The target is an IPT/TIG domain-containing protein from Streptomyces scopuliridis.

Target sequence: MTVTTPGGNSNPEPFFYVNAPWVTSVSPAAGQFVGGGSVTITGLNLATVQAVDFGSNAGTITGVSDTTVTVTVPRADSVGTVPVTVIQSPGGNTDMPSAYTCLAGPGI

Starting binder sequence: SGYDVEVEEDDKGRVIIRVVNKNNPMDAVVFMFPPEMLGPGALGKKLSKKQLAMIREVVLRMLEENGGLTPQEAREVVREVLEKLN

Modelled complex:
């Protein structure tokens, strides 16, 4: 009688989502298109995050914990909404579609 | 309330909630709940009490802690979120 399983080799779908970055919110979700503001991304399994992209432009990470990432927003290519992508290495990317709105600056 | 609340579901079944101050569009918070949490077609059905409680807790906490809303403002926004979800 042998447990032919390699032991602990259960690979249920819930286990993978528990270990991957899981992004719940972005706050503030808008800012001036020139960038420079600080944004907090909240979720689970965020401690190994390596990068946060706003559209195709990388933000500057200023803090990381299991539940938060703080990041300085980069200059945007244009006004409008962009996805926020959390990049974990190893692992993968988690995106929040249309999660950040780049606004025209004060129009003086 | 002083906040606009928009709730939508994308083509991957993710529920996206946008909370935006009517008088300051830079004062905004976006939430995402994946279909693993809420099931597909969440906006077209009645969510369970457990699902609604989890959304309420997450949204309320984040609005107060990271969004800068007063507890009273956060409760009003959460009520609108829950109404729009079901």
């Amino acid at each position: 009688m042998t447990v032919t399983t390699p032991g602990g080799n259960s690979n249920p779908e819930p286990f993978f989502y528990v270990n991957a970055p899981w992004v719940t919110s972005v706050s503030p979700a808008a800012g001036q298109f020139v960038g420079g503001g600080s944004v907090t991304i909240t979720g689970l399994n965020l401690a190994t995050v390596q990068a946060v992209d706003f559209g195709s432009n990388a933000g500057t990470i200023t803090g990381v914990s299991d539940t938060t990432v703080t990041v300085t927003v980069p200059r945007a290519d244009s006004v409008g909404t962009v996805p926020v992508t959390v990049i974990q290495s190893p692992g993968g990317n988690t995106d929040m579609p249309s999660a950040y709105t780049c606004l025209a600056g004060p129009g003086i | 309330s002083g906040y606009d609340v928009e709730v939508e579901e994308d083509d991957k079944g993710r529920v996206i909630i946008r909370v935006v101050n009517k008088n300051n569009p830079m004062d905004a918070v976006v939430f995402m709940f994946p279909p693993e949490m809420l099931g597909p077609g969440a906006l077209g059905k009645k969510l369970s009490k457990k699902q609604l409680a989890m959304i309420r807790e997450v949204v309320l906490r984040m609005l107060e802690e990271n969004g800068g809303l007063t507890p009273q403002e956060a409760r009003e926004v959460v009520r609108e979120v829950l109404e729009k979800l079901n």

Every structure and every change in binding described here is a computed prediction, not a measurement.

## Variant 1

Problem: With the starting binder as the parent, what do the mutations Arg14Leu/Arg18Asp/Phe31Leu do?

Solution: They are expected to hurt badly, and the variant has no reliable bound structure. In the parent's second strand, Arg14 forms a salt bridge and a backbone hydrogen bond with target Asp95, while Arg18 hydrogen bonds to the backbone of target Ser98. Leucine can make neither Arg14 bond, and aspartate reverses the charge at 18. Phe31, in the third strand, normally rests on target Ser25. Any of these changes could be responsible.

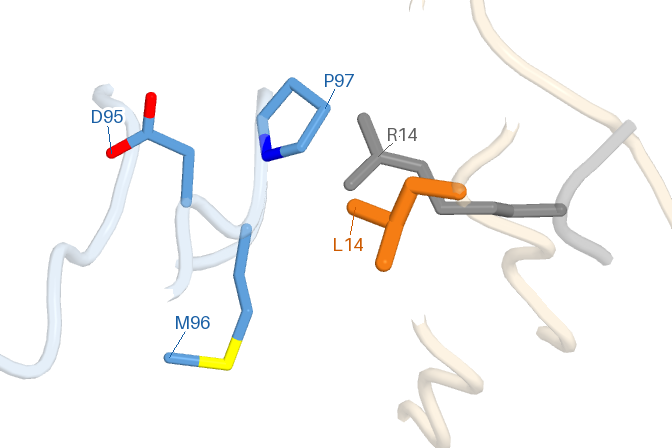
Arg14Leu beside target Asp95, Met96 and Pro97, with the old side chain gray, the new one orange and the target's residues blue. Throughout, dashed lines are the polar contacts of just the one model drawn; a bond that most other predictions lack is treated as absent in the text.

## Variant 2

Problem: How does Ile16Val/Ala28Leu compare with the parent?

Solution: It ranks far worse, again with no trustworthy placement on the target. The parent's Ile16 lies against target Pro97, and its Ala28 pairs backbone to backbone with target Ala29. Valine may reach less well, or leucine may crowd the strand pairing.

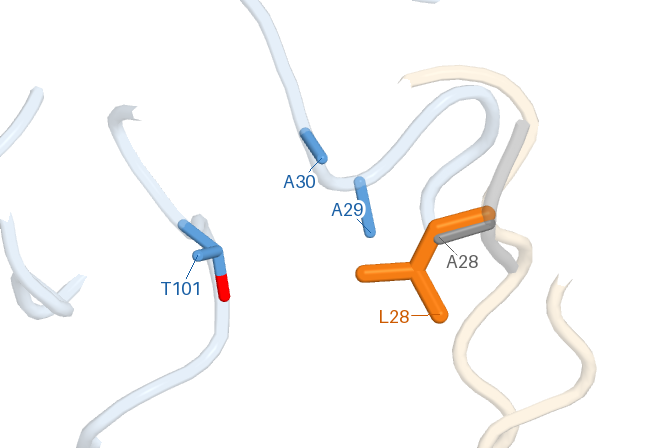
Ala28Leu near target Ala29, Ala30 and Thr101.

## Variant 3

Problem: What follows from Glu6Asp/Met26Glu/Arg56Lys/Asn66Gln?

Solution: Predicted binding is about the same, and the parent stays. In a binder loop, Glu26 keeps methionine's contact with target Gly31 and Leu103, and hydrogen bonds to target Gln32 instead of just lying against it. Gln66 keeps a backbone hydrogen bond to target Ser27 but trades a bond to target Thr42 for packing on Thr40. Binder positions 6 and 56 have no lasting target contact.

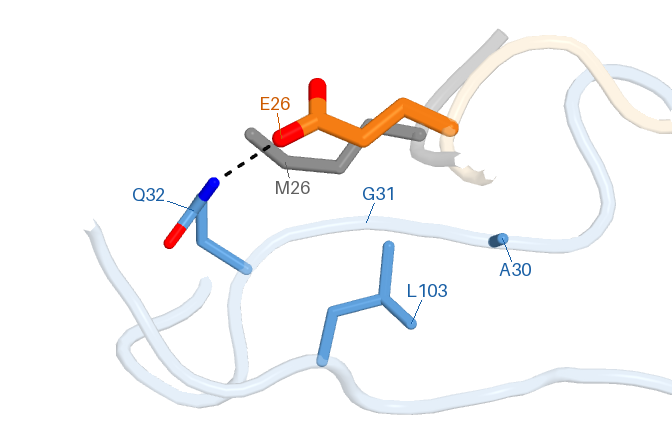
Met26Glu with target Ala30, Gly31, Gln32 and Leu103.

## Variant 4

Problem: Where does Phe31Val/Pro34Tyr/Met37Gln rank?

Solution: It comes out far behind, and the model cannot settle on a complex. In the parent, Phe31 covers target Ser25, while the loop residues Pro34 and Met37 lean on target Trp22. Shrinking the first and remodelling the loop may weaken neighbouring footholds at once.

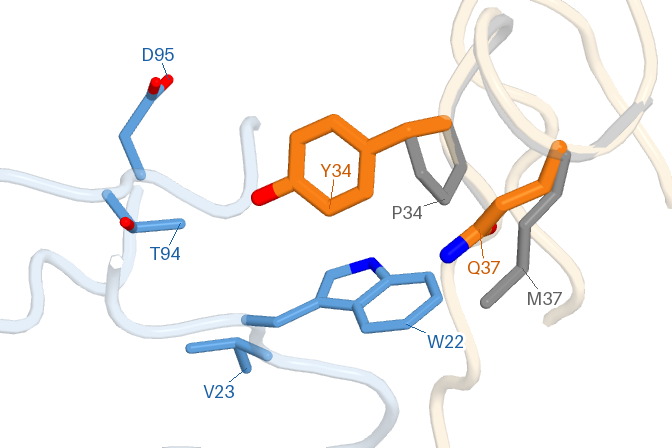
Pro34Tyr and Met37Gln, laid onto the parent's pose, near target Trp22, Val23, Thr94 and Asp95.

## Variant 5

Problem: What is the effect of Val29Met/Met37Lys/Met62Asp?

Solution: The set is expected to enhance affinity, and it becomes the parent. Met29 still touches target Ser27, and Lys37 still lies on target Trp22, as its long carbon chain allows. In the binder's first helix, position 62 goes from packing on target Thr42 to hydrogen bonding with target Ser25. A carboxylate suits this hydroxyl-rich surface, so Asp62 is a plausible contributor, though it is not tested alone.

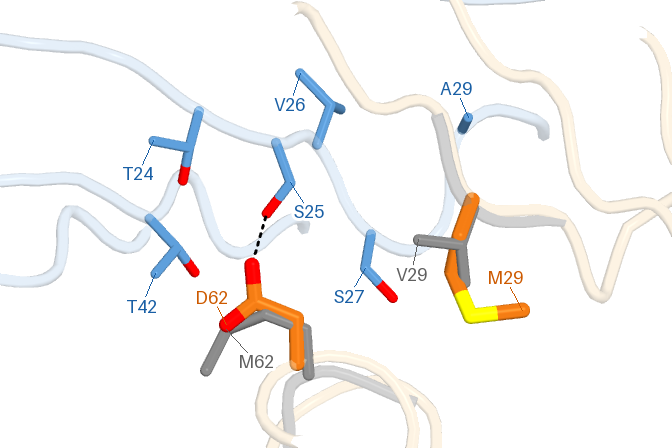
Val29Met and Met62Asp across from target Thr24, Ser25, Ser27 and Thr42.

## Variant 6

Problem: How does Gly13Asn/Asn66Gln fare against this parent?

Solution: It is a better predicted binder, and both mutations are carried forward. The longer Gln66 packs on target Thr40, giving up the hydrogen bond to Thr42 but keeping the backbone bond to Ser27. Binder Val58 also gains contact with target Thr24. Asn13 has no lasting target contact, and Asn66Gln was part of neutral variant 3, so the source of the gain is uncertain.

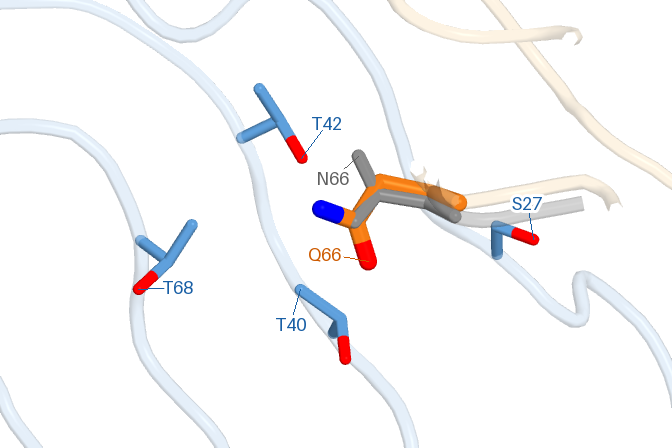
Asn66Gln with target Ser27, Thr40, Thr42 and Thr68.

## Variant 7

Problem: Does Phe31Met/Pro34Val help or hurt?

Solution: It is expected to hurt. Met31 still meets target Ser25, Val34 makes a backbone hydrogen bond with target Trp22, and binder Phe33 and Val58 reach target Val23. However, binder Lys37 leaves target Trp22, and both Val58's packing and Asp62's hydrogen bond at target Thr24 disappear. The new contacts apparently fail to repay these losses.

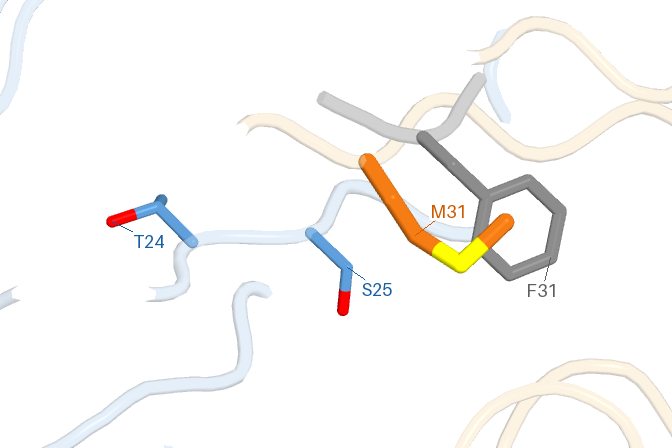
Phe31Met beside target Thr24 and Ser25.

## Variant 8

Problem: What happens with Asp10Met/Phe31Arg/Lys37Met?

Solution: The variant ranks much worse. Met10 closes on target Pro97, which aspartate only grazed, and Arg31 shifts from target Ser25 to hydrogen bond with Thr24. Meanwhile binder Met29 loses target Ser27, and binder positions 33, 37 and 54 all lose target Trp22. Met37 did touch that ring in the starting design, which casts more suspicion on the other mutations.

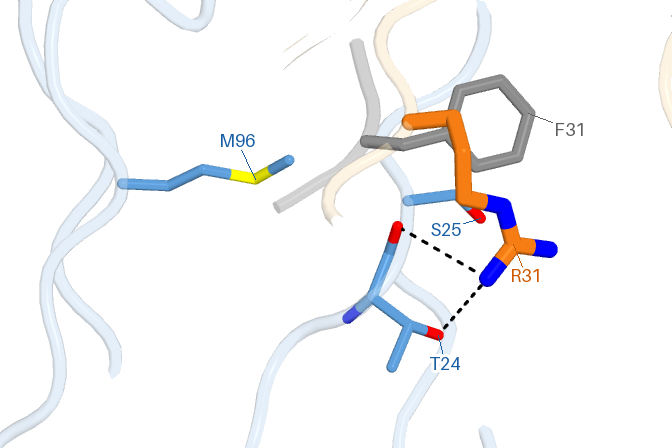
Phe31Arg near target Thr24, Ser25 and Met96.

## Variant 9

Problem: How is Met29His/Phe33Tyr/Asp62Glu/Gln66Asn expected to bind?

Solution: It is a far poorer predicted binder. His29 adds a hydrogen bond to target Ser27, but Tyr33 moves from target Trp22 to Thr24. Glu62 lacks aspartate's hydrogen bonds to target Thr24 and Ser25, Asn66 only brushes the target, and binder Met54 and Val58 lose their contacts. The helix seems to loosen, so keeping the charge at 62 may not be enough.

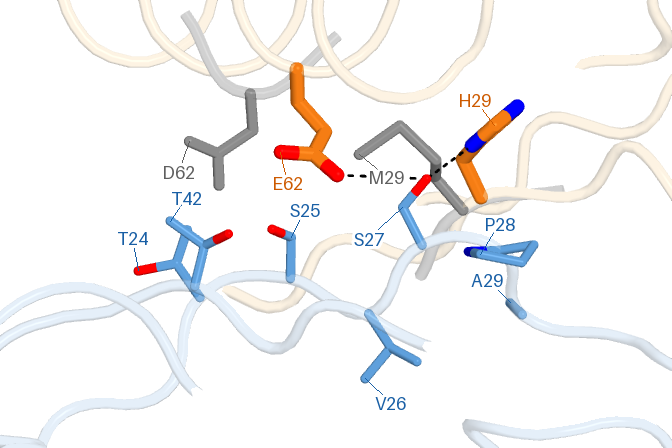
Met29His and Asp62Glu with target Thr24, Ser25, Ser27 and Thr42.

## Variant 10

Problem: What does Ala28Val/Lys37Ala/Gln66Asn change?

Solution: It is expected to reduce affinity sharply. Val28 keeps the pairing with target Ala29 and also touches target Ala30, Ala37 stays on target Trp22, and Asn66 regains target Thr42. Yet binder Pro25 loses target Leu103, and Asp62 loses its bond to target Thr24. As in variant 2, extra bulk at 28 may disturb the fit.

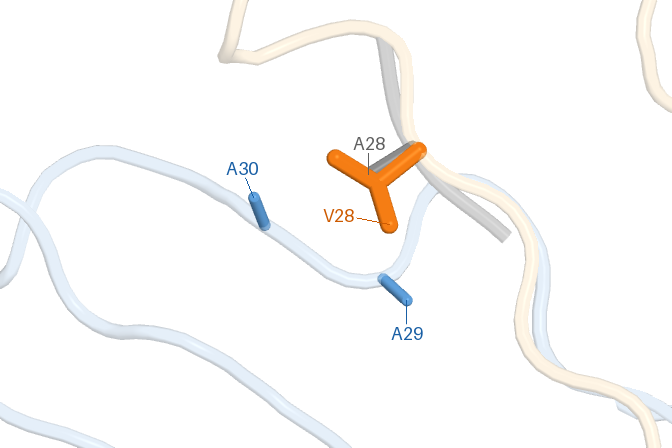
Ala28Val against target Ala29 and Ala30.

## Variant 11

Problem: Does Arg14Tyr/Val58Leu come out ahead or behind?

Solution: It comes out behind in the prediction. Tyr14 has no lasting hold on the target, so the salt bridge and hydrogen bond to target Asp95 are gone, and binder Ile16 slips off target Pro97. Leu58 packs on target Trp22 instead of Thr24. Losing the charge pair is the likelier cause.

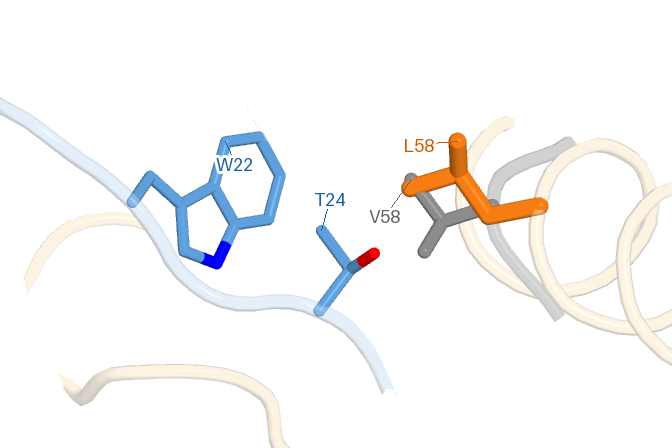
Val58Leu with target Trp22 and Thr24.

## Variant 12

Problem: What is the outcome of Phe31Gln/Lys37Val?

Solution: Predicted affinity falls steeply. Gln31 and Val37 keep their target partners, Ser25 and Trp22, but binder Phe33 and Met54 lose target Trp22, and Asp62 no longer packs on target Thr42. The Phe31 ring may be supporting the surrounding side chains, although Val37 could share the blame.

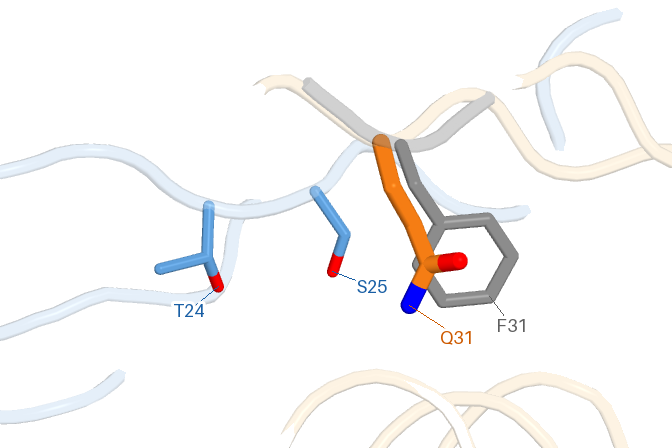
Phe31Gln next to target Thr24 and Ser25.

## Variant 13

Problem: How does Met29Ile/Leu60Phe/Gln66Asn rank?

Solution: It is roughly level with the parent, which is retained. Ile29 packs on target Ser27 as methionine does, and position 60 stays clear of the target. Asn66 keeps the backbone bond to target Ser27 and swaps packing on Thr40 for a hydrogen bond to Thr42. Either amide seems workable, so Asn66 alone is unlikely to explain variants 9 and 10.

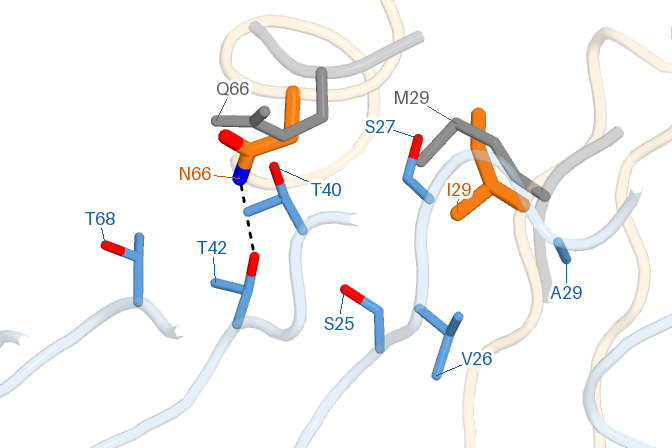
Met29Ile and Gln66Asn near target Ser27, Thr40 and Thr42.

## Variant 14

Problem: What should be expected from Ile16Tyr/Pro34Val/Gln66Leu?

Solution: This variant ranks far worse. Tyr16 spreads over target Met96 as well as Pro97, while binder Arg14 loses Pro97. Val34 stays on target Trp22, but binder Phe33 and Met54 leave it. Leu66 touches target Ser27 without the backbone hydrogen bond. New packing, including binder Met32 on target Val23, appears not to compensate.

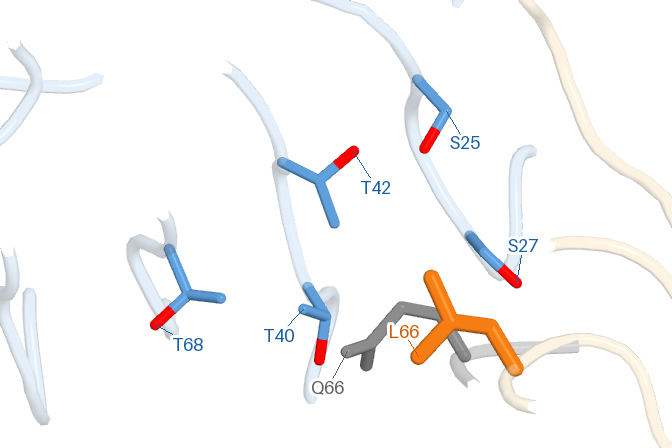
Gln66Leu among target Ser25, Ser27, Thr40 and Thr42.

## Variant 15

Problem: How does Asp10Met/Phe33Trp/Gln66Met perform?

Solution: It is expected to hurt greatly. Met10 again reaches target Pro97, but binder Arg14 loses its salt bridge to target Asp95. The bulkier Trp33 fails to hold target Trp22, and binder Met54 and Val58 also disengage. Met66 keeps target Thr40 but not the bond to Ser27, hinting again that an amide suits this position better.

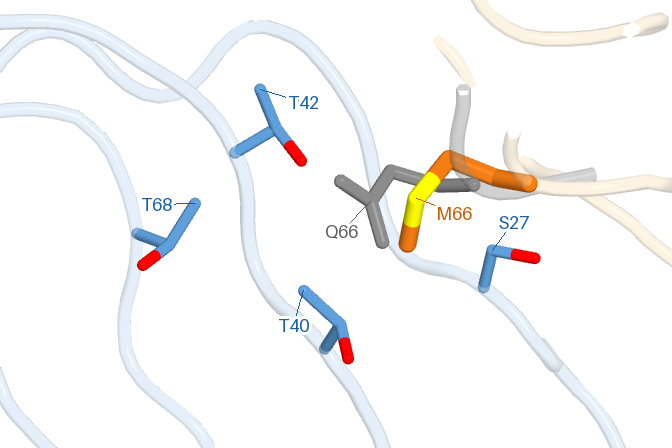
Gln66Met with target Ser27, Thr40, Thr42 and Thr68.

## Variant 16

Problem: What do Arg14Leu/Arg18Lys/Met26Ile/Lys37Glu do together?

Solution: They give a poorer predicted binder. Lys18 preserves the hydrogen bond to target Ser98, but Leu14 cannot pair with target Asp95. The shorter, branched Ile26 only skims target Gly31 and Leu103. Glu37 remains on target Trp22, while binder Phe33 and Met54 lose it. Several weakened sites probably add up.

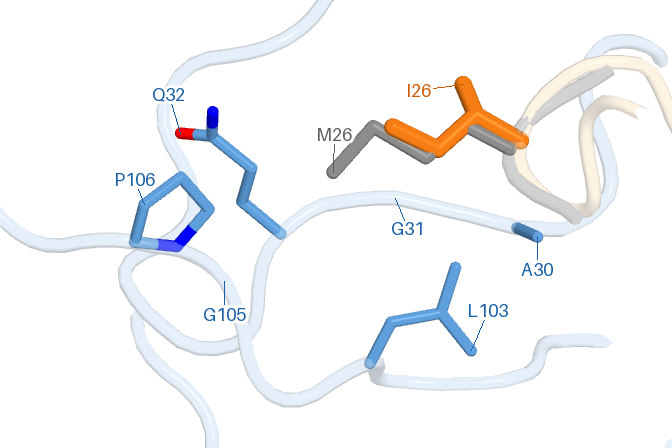
Met26Ile near target Ala30, Gly31, Gln32 and Leu103.

## Variant 17

Problem: Where does Met29Val/Asp62Leu/Gln66Asn/Lys84Ala land?

Solution: It falls behind the parent in the prediction. Val29 keeps target Ser27, Asn66 bonds to target Thr42, and position 84 is out of contact. Leu62 packs on target Thr42 but cannot hydrogen bond to Thr24 or Ser25, and binder Phe33, Met54 and Val58 lose their contacts. A new salt bridge from binder Lys12 to target Asp95 does not rescue it. This fits a role for Asp62 in seating the helix.

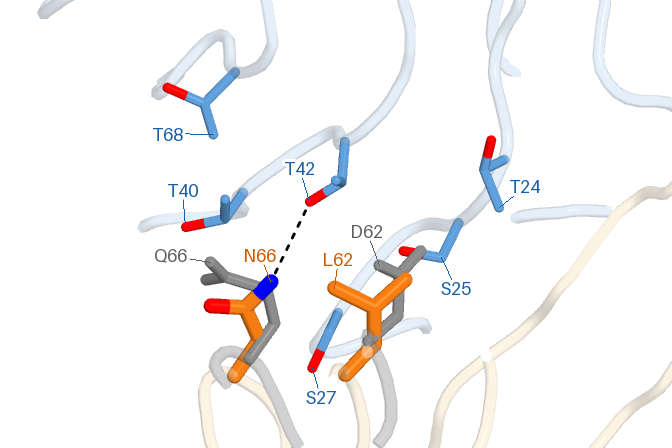
Asp62Leu and Gln66Asn facing target Thr24, Ser25, Ser27, Thr40 and Thr42.

## Variant 18

Problem: What is the effect of Glu6Val/Val20Thr/Gly44Ser/Glu64Val?

Solution: The variant ranks better and becomes the parent. The mutations lie in the binder's first strand, second strand, a loop and first helix, respectively, and none has a lasting target contact before or after. Contacts do not explain the gain; an effect on the binder's own fold is possible.

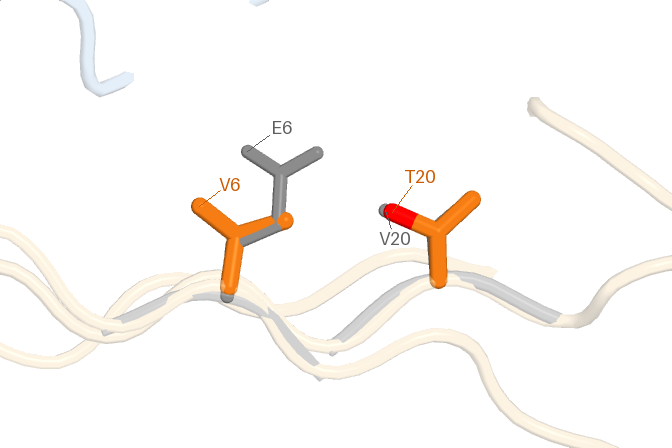
Glu6Val and Val20Thr, with no target residue close enough to draw.

## What this target wants

Variant 18 is the best design overall, carrying the mutations of variants 5, 6 and 18. It ranks far better than the start, and its interface is modelled with confidence.

Final binder sequence: SGYDVVVEEDDKNRVIIRVTNKNNPMDAMVFMFPPEKLGPGALSKKLSKKQLAMIREVVLRDLVEQGGLTPQEAREVVREVLEKLN

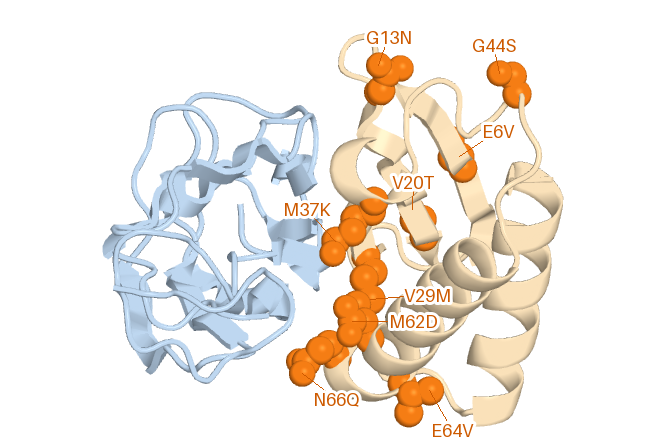
The final complex, with the target pale blue, the binder pale orange and side chains that differ from the start as orange spheres.

The predictions favor a binder strand running along the target's, with the backbones of binder Ala28, Val30 and Met32 bonded to target Ala29, Val26 and Thr24. Along it they favor a small residue at 28, a nonpolar one at 29, and phenylalanine at 31 and 33.

On one flank, they favor Arg14 paired with target Asp95, Ile16 on target Pro97, and a long basic side chain at 18 for target Ser98. Binder Pro25 and a long, unbranched residue at 26 cover target Leu103. On the other flank, the helix is best served by a short carboxylate at 62 for target Thr24 and Ser25 and an amide at 66 near target Ser27. Binder Phe33, Lys37, Met54 and Val58 gather around target Trp22.

The predictions argue against removing Arg14, enlarging Ala28, replacing either phenylalanine or Pro34, making 62 or 66 nonpolar, and adding contacts at the expense of those around target Trp22. Because mutations always come in groups here, each of these preferences is an inference.